Student: A glutamate on one of the target's helices meets a lysine, an isoleucine and an aspartate from this nanobody. The target is an ArnR1-like winged helix-turn-helix domain-containing protein.

Its sequence is: MRRRSYIDVLVEILNEALNGCTKTRLIYRCNLNYQSSKRHLNKLLNARLLVKVKQTSNNATLYKTSEKGKELLQVLRRAKRLISG

The starting nanobody is: QLQLVESGGGLVQAGGSMRLSCAASGFTGYVPIGWHRQAPGKQRELVAKIGFIFIYYDDSVKGRFTISRDNTKNTVYLQMNSLKVEDTAVYYCAAIDQGGGWLETYWGQGTQVTVSS

Predicted starting complex, target first:
């Protein structure tokens, strides 16, 4: 298995959370372990790249990619395309 | 207290120009701001948005409308040129992703734009 860079994990989390996602689903979908999930999510919240939203049906906390996060995702996608040629 | 105040609306003849202003106060840090409009009997629609890096325009206003921001006055402008009767609506500014880690949306009270033929 190939190790993911921090940027790779960031892109995966921001992409998965575009429409809102529970912590448990993010951990599963982005192949995070418990310790790395806490560290990554806290960094993204502190940088305002993710925000929290309450799900109306069950009052669950969802992590959602912010407007800043969406713009960063676009920049990173463009950068990857340029690198790939 | 967080506040958005629109101004600059009024009556204009088709083909004319108008500039709307959205003054933001109480926000800490840079906040993306968008202009929306709502015509009678229709849903409110996003017209233009100025983000951190990117600017968005709806296809119906591209080439005619320009959004800009004066960070020293904390004010966002919508310059509307070549106005059409179809542009008649109440125009609202909105700020998104404000606050301490929770999604919040703030709306102004709106300003009427009427385009006469």
């Amino acid at each position: 298995m190939r190790r993911r860079s921090y940027i790779d994990v960031l892109v995966e989390i921001l992409n998965e959370a575009l429409n809102g996602c529970t912590k448990t689903r993010l951990i599963y979908r982005c192949n995070l372990n418990y310790q790395s999930s806490k560290r990554h999510l806290n960094k993204l919240l502190n940088a305002r790249l993710l925000v929290k939203v309450k799900q109306t049906s069950n009052n669950a906390t969802l992590y959602k990619t912010s407007e800043k996060g969406k713009e960063l995702l676009q920049v990173l996608r463009r950068a990857k395309r340029l690198i790939s040629g | 207290q967080l506040q958005l105040v629109e101004s600059g609306g009024g009556l204009v003849q088709a083909g004319g120009s108008m500039r709307l202003s959205c003054a933001a106060s109480g926000f800490t840090g840079y906040v993306p701001i968008g202009w929306h409009r709502q015509a009678p009997g229709k849903q409110r629609e996003l017209v233009a948005k100025i983000g951190f890096i990117f600017i968005y325009y709806d296809d119906s206003v591209k080439g005619r409308f320009t959004i800009s921001r004066d960070n020293t006055k904390n004010t966002v402008y919508l310059q509307m040129n070549s106005l059409k009767v179809e542009d008649t609506a109440v125009y609202y500014c909105a700020a998104i992703d404000q606050g301490g880690g929770w999604l919040e949306t703030y709306w102004g009270q709106g300003t009427q734009v009427t385009v006469s033929s």

How are its variants compared?

Tutor: Each effect comes from a computed assessment of a modelled interface, so neither structures nor outcomes are measured. Every round mutates the best design so far, called the reference. That glutamate is target Glu67, with numbering sequential along each chain rather than by antibody convention.

Student: What does Ile53→Thr do in CDR2? The isoleucine's backbone hydrogen-bonds to target Glu71.

Tutor: Predicted affinity decreases, and the nanobody has no reliable placement. A backbone bond doesn't explain this, though the smaller, polar threonine may support the loop less well.

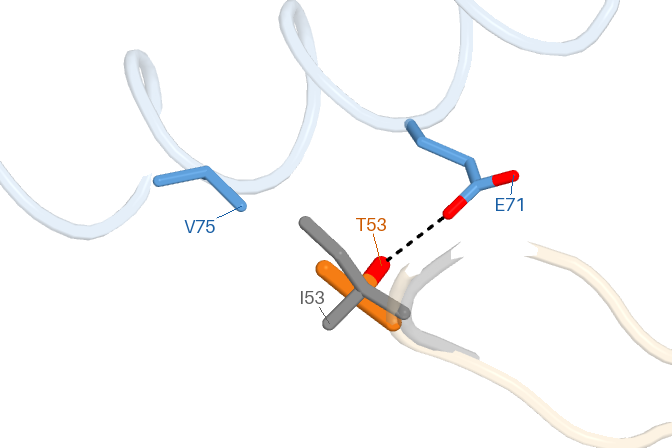
Ile53→Thr is shown with the old side chain gray, the new one orange, and target Glu71 and Val75 blue. Only one of the repeated predictions is pictured each time, with dashes for its possible hydrogen bonds; some don't hold up in repeat predictions, and the text doesn't count them.

Student: And Gly100→Ser in CDR3, where glycine just grazes target Arg48?

Tutor: The predicted effect is positive, and this becomes the reference. Serine also only grazes Arg48, but binder Phe52 now meets target Glu67, and binder Gln98 hydrogen-bonds to target Ser66 and the Glu67 backbone. Serine may help indirectly by steadying the loop.

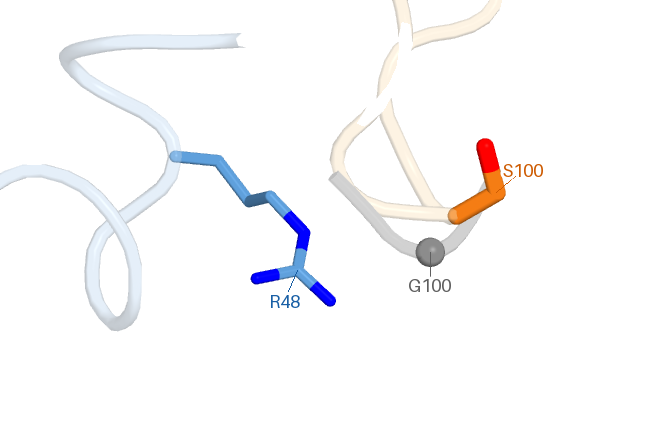
Gly100→Ser appears beside target Arg48.

Student: Binder Phe52 lies against target Glu67, Lys68 and Glu71, its backbone bonded to Glu71. What about Phe52→Ile?

Tutor: That is a predicted loss. Isoleucine keeps the backbone bond but packs only against Lys68, and binder Gln98 loses its bond to target Ser66. The ring probably covers this helix better.

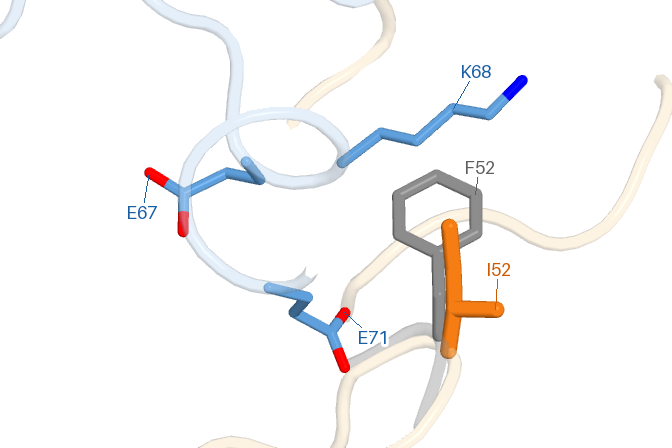
Phe52→Ile is drawn with target Glu67, Lys68 and Glu71.

Student: Binder Gly101 makes a backbone-to-backbone hydrogen bond with target Lys52, on a strand. How does Gly101→Leu fare?

Tutor: The nanobody is far less likely to bind, by the model, and its position becomes uncertain. The loop may need glycine's small size or backbone freedom.

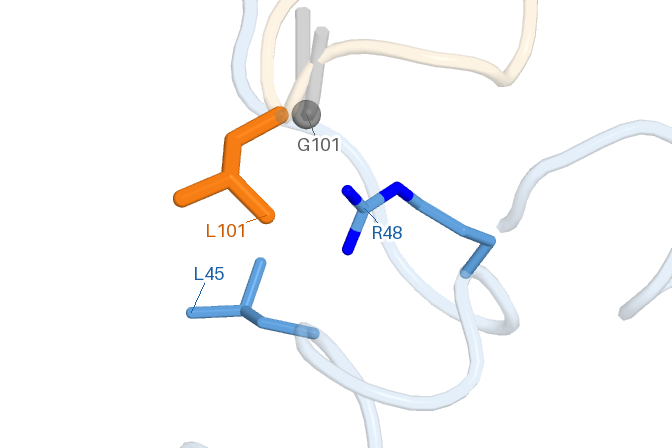
Gly101→Leu is shown with target Leu45 and Arg48.

Student: What happens with Ile96→Arg in CDR3, where isoleucine rests against target Glu67?

Tutor: It is predicted to be harmful. Arginine could in principle pair with glutamate, but no dependable arrangement emerges. Binder Lys49 already forms a salt bridge with Glu67 in the reference, so another long, positive side chain may crowd it.

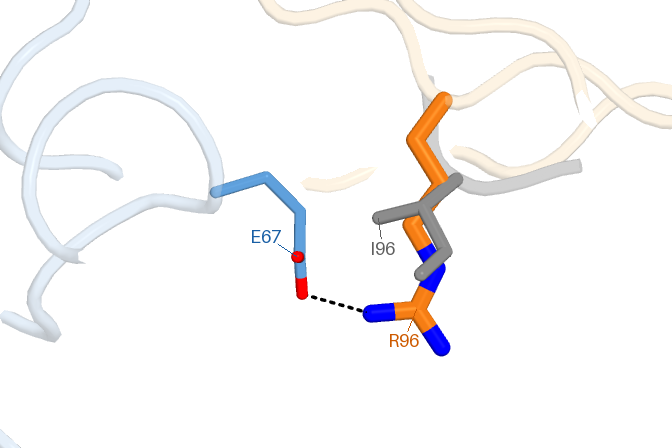
Ile96→Arg appears with target Glu67.

Student: What about Phe52→Ser, replacing the ring that covers target Glu67, Lys68 and Glu71?

Tutor: Predicted affinity decreases sharply, leaving no trustworthy binding geometry. Together with the isoleucine result, this suggests that this reference depends on side-chain bulk here.

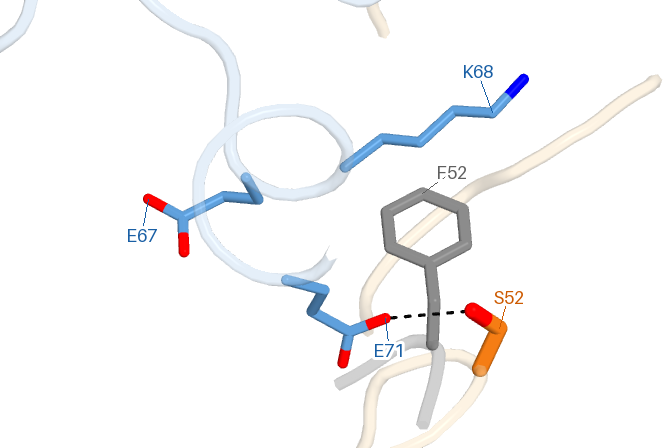
Phe52→Ser is pictured with target Glu67, Lys68 and Glu71.

Student: How does Pro32→Tyr + Gly99→Ser compare? The CDR1 proline touches target Glu67, and the CDR3 glycine's backbone bonds to target Arg48.

Tutor: It brings a large predicted gain, and both mutations join Ser100 in the reference. Tyrosine packs against target Glu67 and Lys68 and hydrogen-bonds to the Lys68 backbone, while serine keeps the Arg48 bond. Binder Ile53 gains packing against target Glu71, and binder Phe52 loses its helix packing. Tyrosine may take over that ring's job, but neither mutation is tested alone, so the credit can't be assigned.

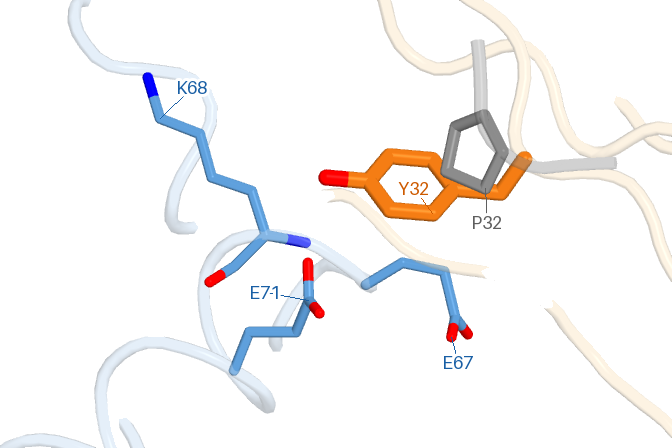
Pro32→Tyr is shown with target Glu67, Lys68 and Glu71.

Student: Binder Gln98 contacts target Val51, Ser66 and Glu67 and bonds to the Glu67 backbone. What follows from Gln98→Glu?

Tutor: Predicted affinity increases, so Glu98 is carried forward. The same contacts remain, now with a negative charge close to that of Glu67, so they don't explain the gain. Possibly the carboxylate accepts the backbone hydrogen bond more strongly.

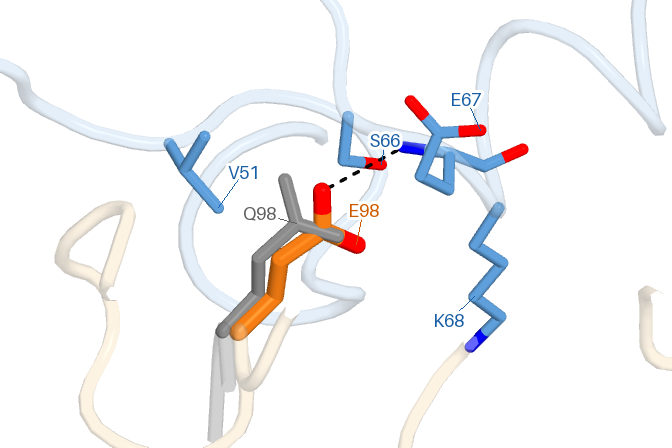
Gln98→Glu appears among target Val51, Ser66, Glu67 and Lys68.

Student: And Leu103→Arg in CDR3? Leucine touches target Val53 and pairs backbones with target Lys52.

Tutor: Predicted affinity is essentially unchanged, and the reference stays. Arginine keeps both contacts, reaches target Lys64 and forms a salt bridge with target Glu67. It also approaches target Lys70, whose repulsion may cancel the benefit.

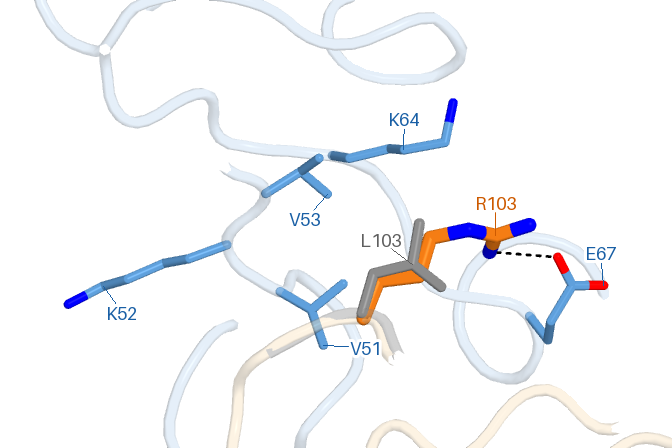
Leu103→Arg is drawn with target Lys52, Val53, Lys64 and Glu67.

Student: What does Gly101→Leu do in the present reference, where glycine still pairs with the backbone of target Lys52?

Tutor: The predicted effect is again strongly negative. Here the bond survives, leucine touches target Leu45 and Arg48, and the backbone of binder Ser100 bonds to Arg48. These added contacts don't account for the loss, which may reflect loop strain.

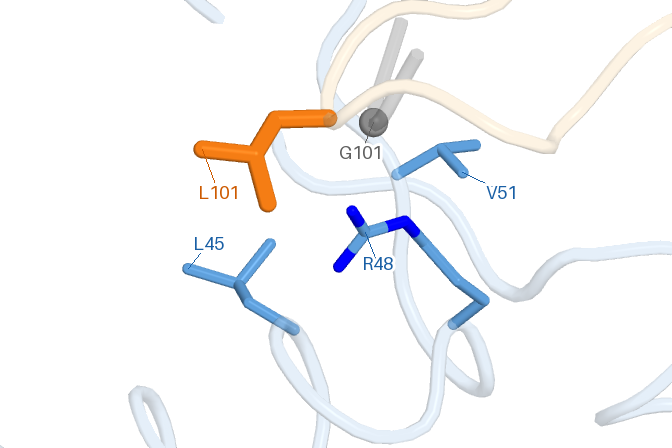
Gly101→Leu is pictured with target Leu45, Arg48 and Val51.

Student: Binder Trp102 lies across target Lys52, Val53 and Lys54. What about Trp102→Leu?

Tutor: A large predicted loss follows, and the complex cannot be modelled with confidence. Tryptophan's broad ring probably covers the strand, including the lysines' hydrocarbon stems, as leucine cannot.

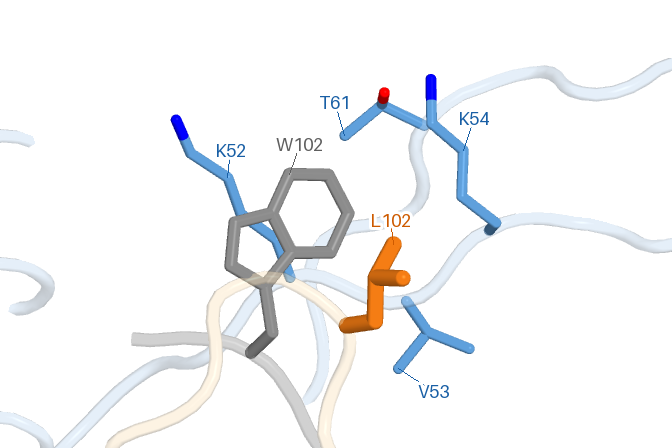
Trp102→Leu is overlaid on the reference's pose, with target Lys52, Val53, Lys54 and Thr61.

Student: How about Leu103→Ile, at the residue touching target Val53 and bonded to target Lys52?

Tutor: By the model, this variant is less likely to bind. It keeps both contacts and adds target Val51 and Lys64, so the reason is unclear. Unlike leucine and arginine, isoleucine branches next to the backbone, which may fit awkwardly.

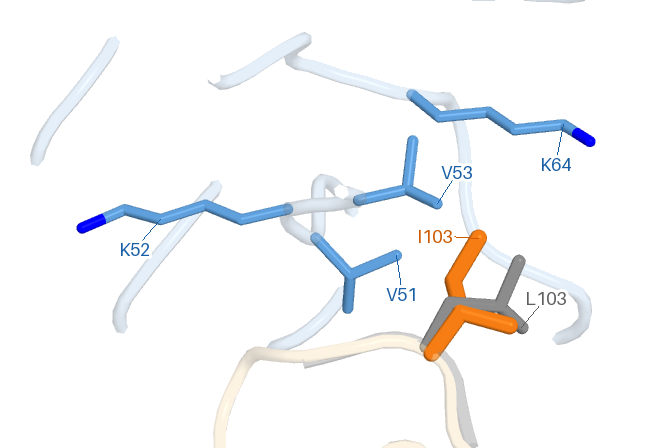
Leu103→Ile appears with target Val51, Lys52, Val53 and Lys64.

Student: What comes of Phe54→Asn + Ile96→Val? The CDR2 phenylalanine spans target Glu71, Gln74, Val75 and Arg78, and the isoleucine meets target Glu67.

Tutor: The pair is predicted to be harmful. Asparagine retains the backbone bond to Glu71 but packs only against Gln74, and binder Ile53 loses its Glu71 packing. Valine still touches Glu67. The missing ring is a plausible cause, though this round cannot separate the mutations.

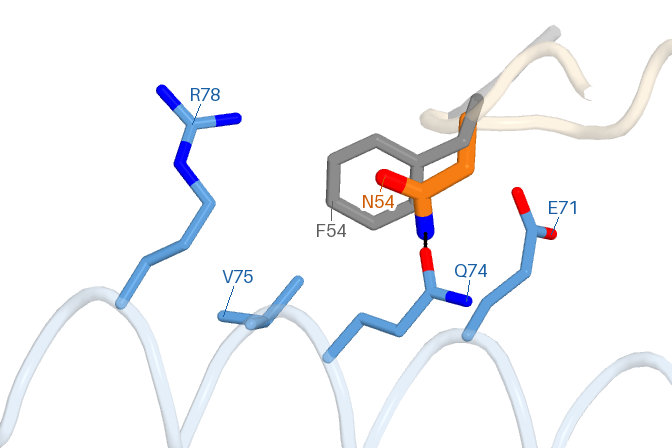
Phe54→Asn is shown with target Glu71, Gln74, Val75 and Arg78.

Student: And Glu98→Arg, where the binder's glutamate sits against target Val51, Ser66 and Glu67?

Tutor: Predicted affinity decreases steeply, with no reliable placement. Although arginine's charge complements Glu67, it is longer and cannot accept a hydrogen bond from that backbone, which may matter more.

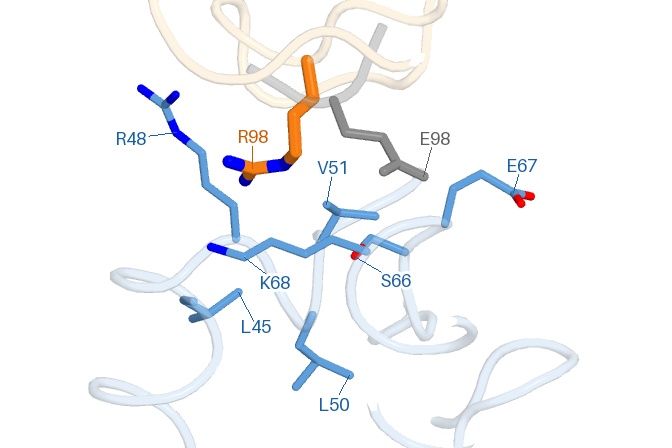
Glu98→Arg is drawn with target Arg48, Val51, Ser66 and Glu67.

Student: What about Gly101→Ala, adding a methyl group where the binder pairs with target Lys52?

Tutor: It gives a large predicted loss. The backbone bond persists, and binder Tyr32 regains a bond to the backbone of target Lys68, so contacts offer no explanation. As with leucine, the loop may need a shape that only glycine adopts easily.

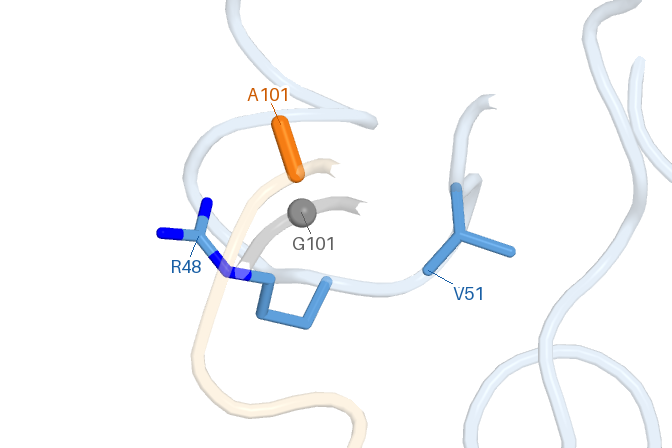
Gly101→Ala appears with target Arg48 and Val51.

Student: How does Phe54→Thr fare, replacing the ring over target Glu71, Gln74, Val75 and Arg78?

Tutor: Its predicted effect is negative. Threonine keeps the backbone bond, touches Glu71 and Gln74 and adds a hydrogen bond to Glu71, while binder Ile53 reaches Val75. Threonine itself misses Val75 and Arg78, suggesting that broad coverage outweighs an extra polar bond.

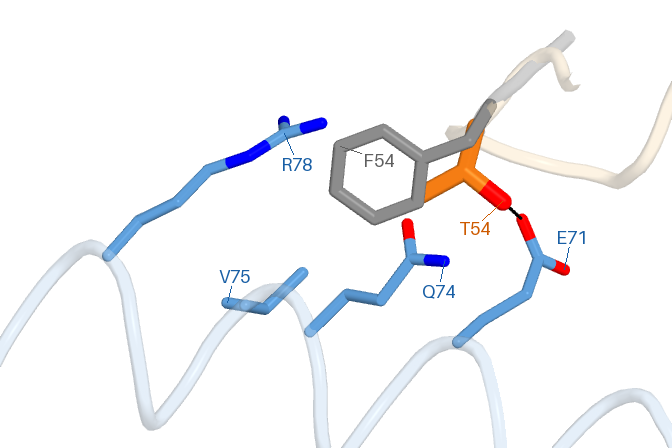
Phe54→Thr is pictured with target Glu71, Gln74, Val75 and Arg78.

Student: And Glu98→Trp? That glutamate touches target Val51, Ser66 and Glu67 and bonds to the Glu67 backbone.

Tutor: The mutation is predicted to be very harmful. Tryptophan packs against target Arg48, Val51 and Glu67, and its backbone bonds to Arg48, but the Ser66 contact and Glu67 bond vanish. This spot seems to suit a modestly sized hydrogen-bond acceptor.

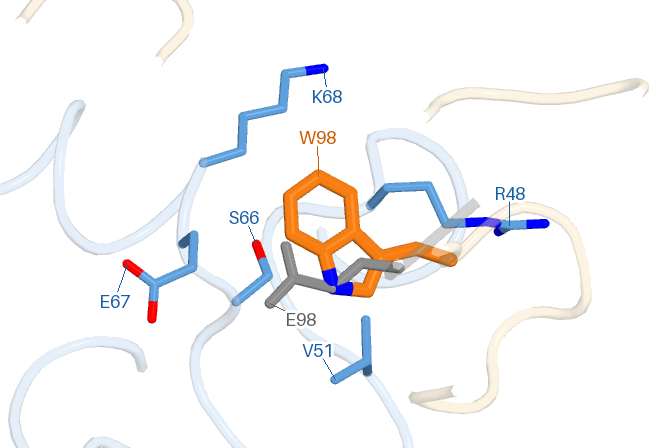
Glu98→Trp is shown with target Arg48, Val51, Ser66 and Glu67.

Student: Which design ranks highest overall?

Tutor: The one carrying Pro32→Tyr + Gln98→Glu + Gly99→Ser + Gly100→Ser, with a large predicted gain over the start and a confidently modelled interface.

Its sequence is: QLQLVESGGGLVQAGGSMRLSCAASGFTGYVYIGWHRQAPGKQRELVAKIGFIFIYYDDSVKGRFTISRDNTKNTVYLQMNSLKVEDTAVYYCAAIDESSGWLETYWGQGTQVTVSS

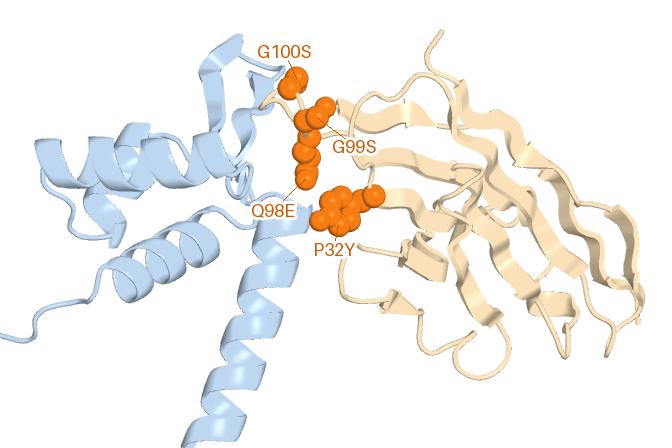
The whole final complex shows the target pale blue, the binder pale orange, and side chains differing from the start as orange spheres.

Student: So what does this target want from a binder?

Tutor: Along the target's helix, the predictions favor aromatic rings: binder Phe54 reaching from target Glu71 to Arg78, and binder Tyr32, introduced together with Ser99, which in this design hydrogen-bonds to Glu71. Binder Phe52 and Ile53 also hold Glu71 through their backbones and outrank their smaller replacements. Around target Glu67, the favored binder has a salt-bridging Lys49, a hydrophobic Ile96 and a hydrogen-bond acceptor, Glu98.

Toward the target's strand, the predictions favor binder Ser100, glycine at 101, a broad ring at 102, and leucine or arginine over isoleucine at 103. They disfavor arginine at binder 96, arginine or tryptophan at 98, shrinking the aromatic residues, and even a small side chain at 101.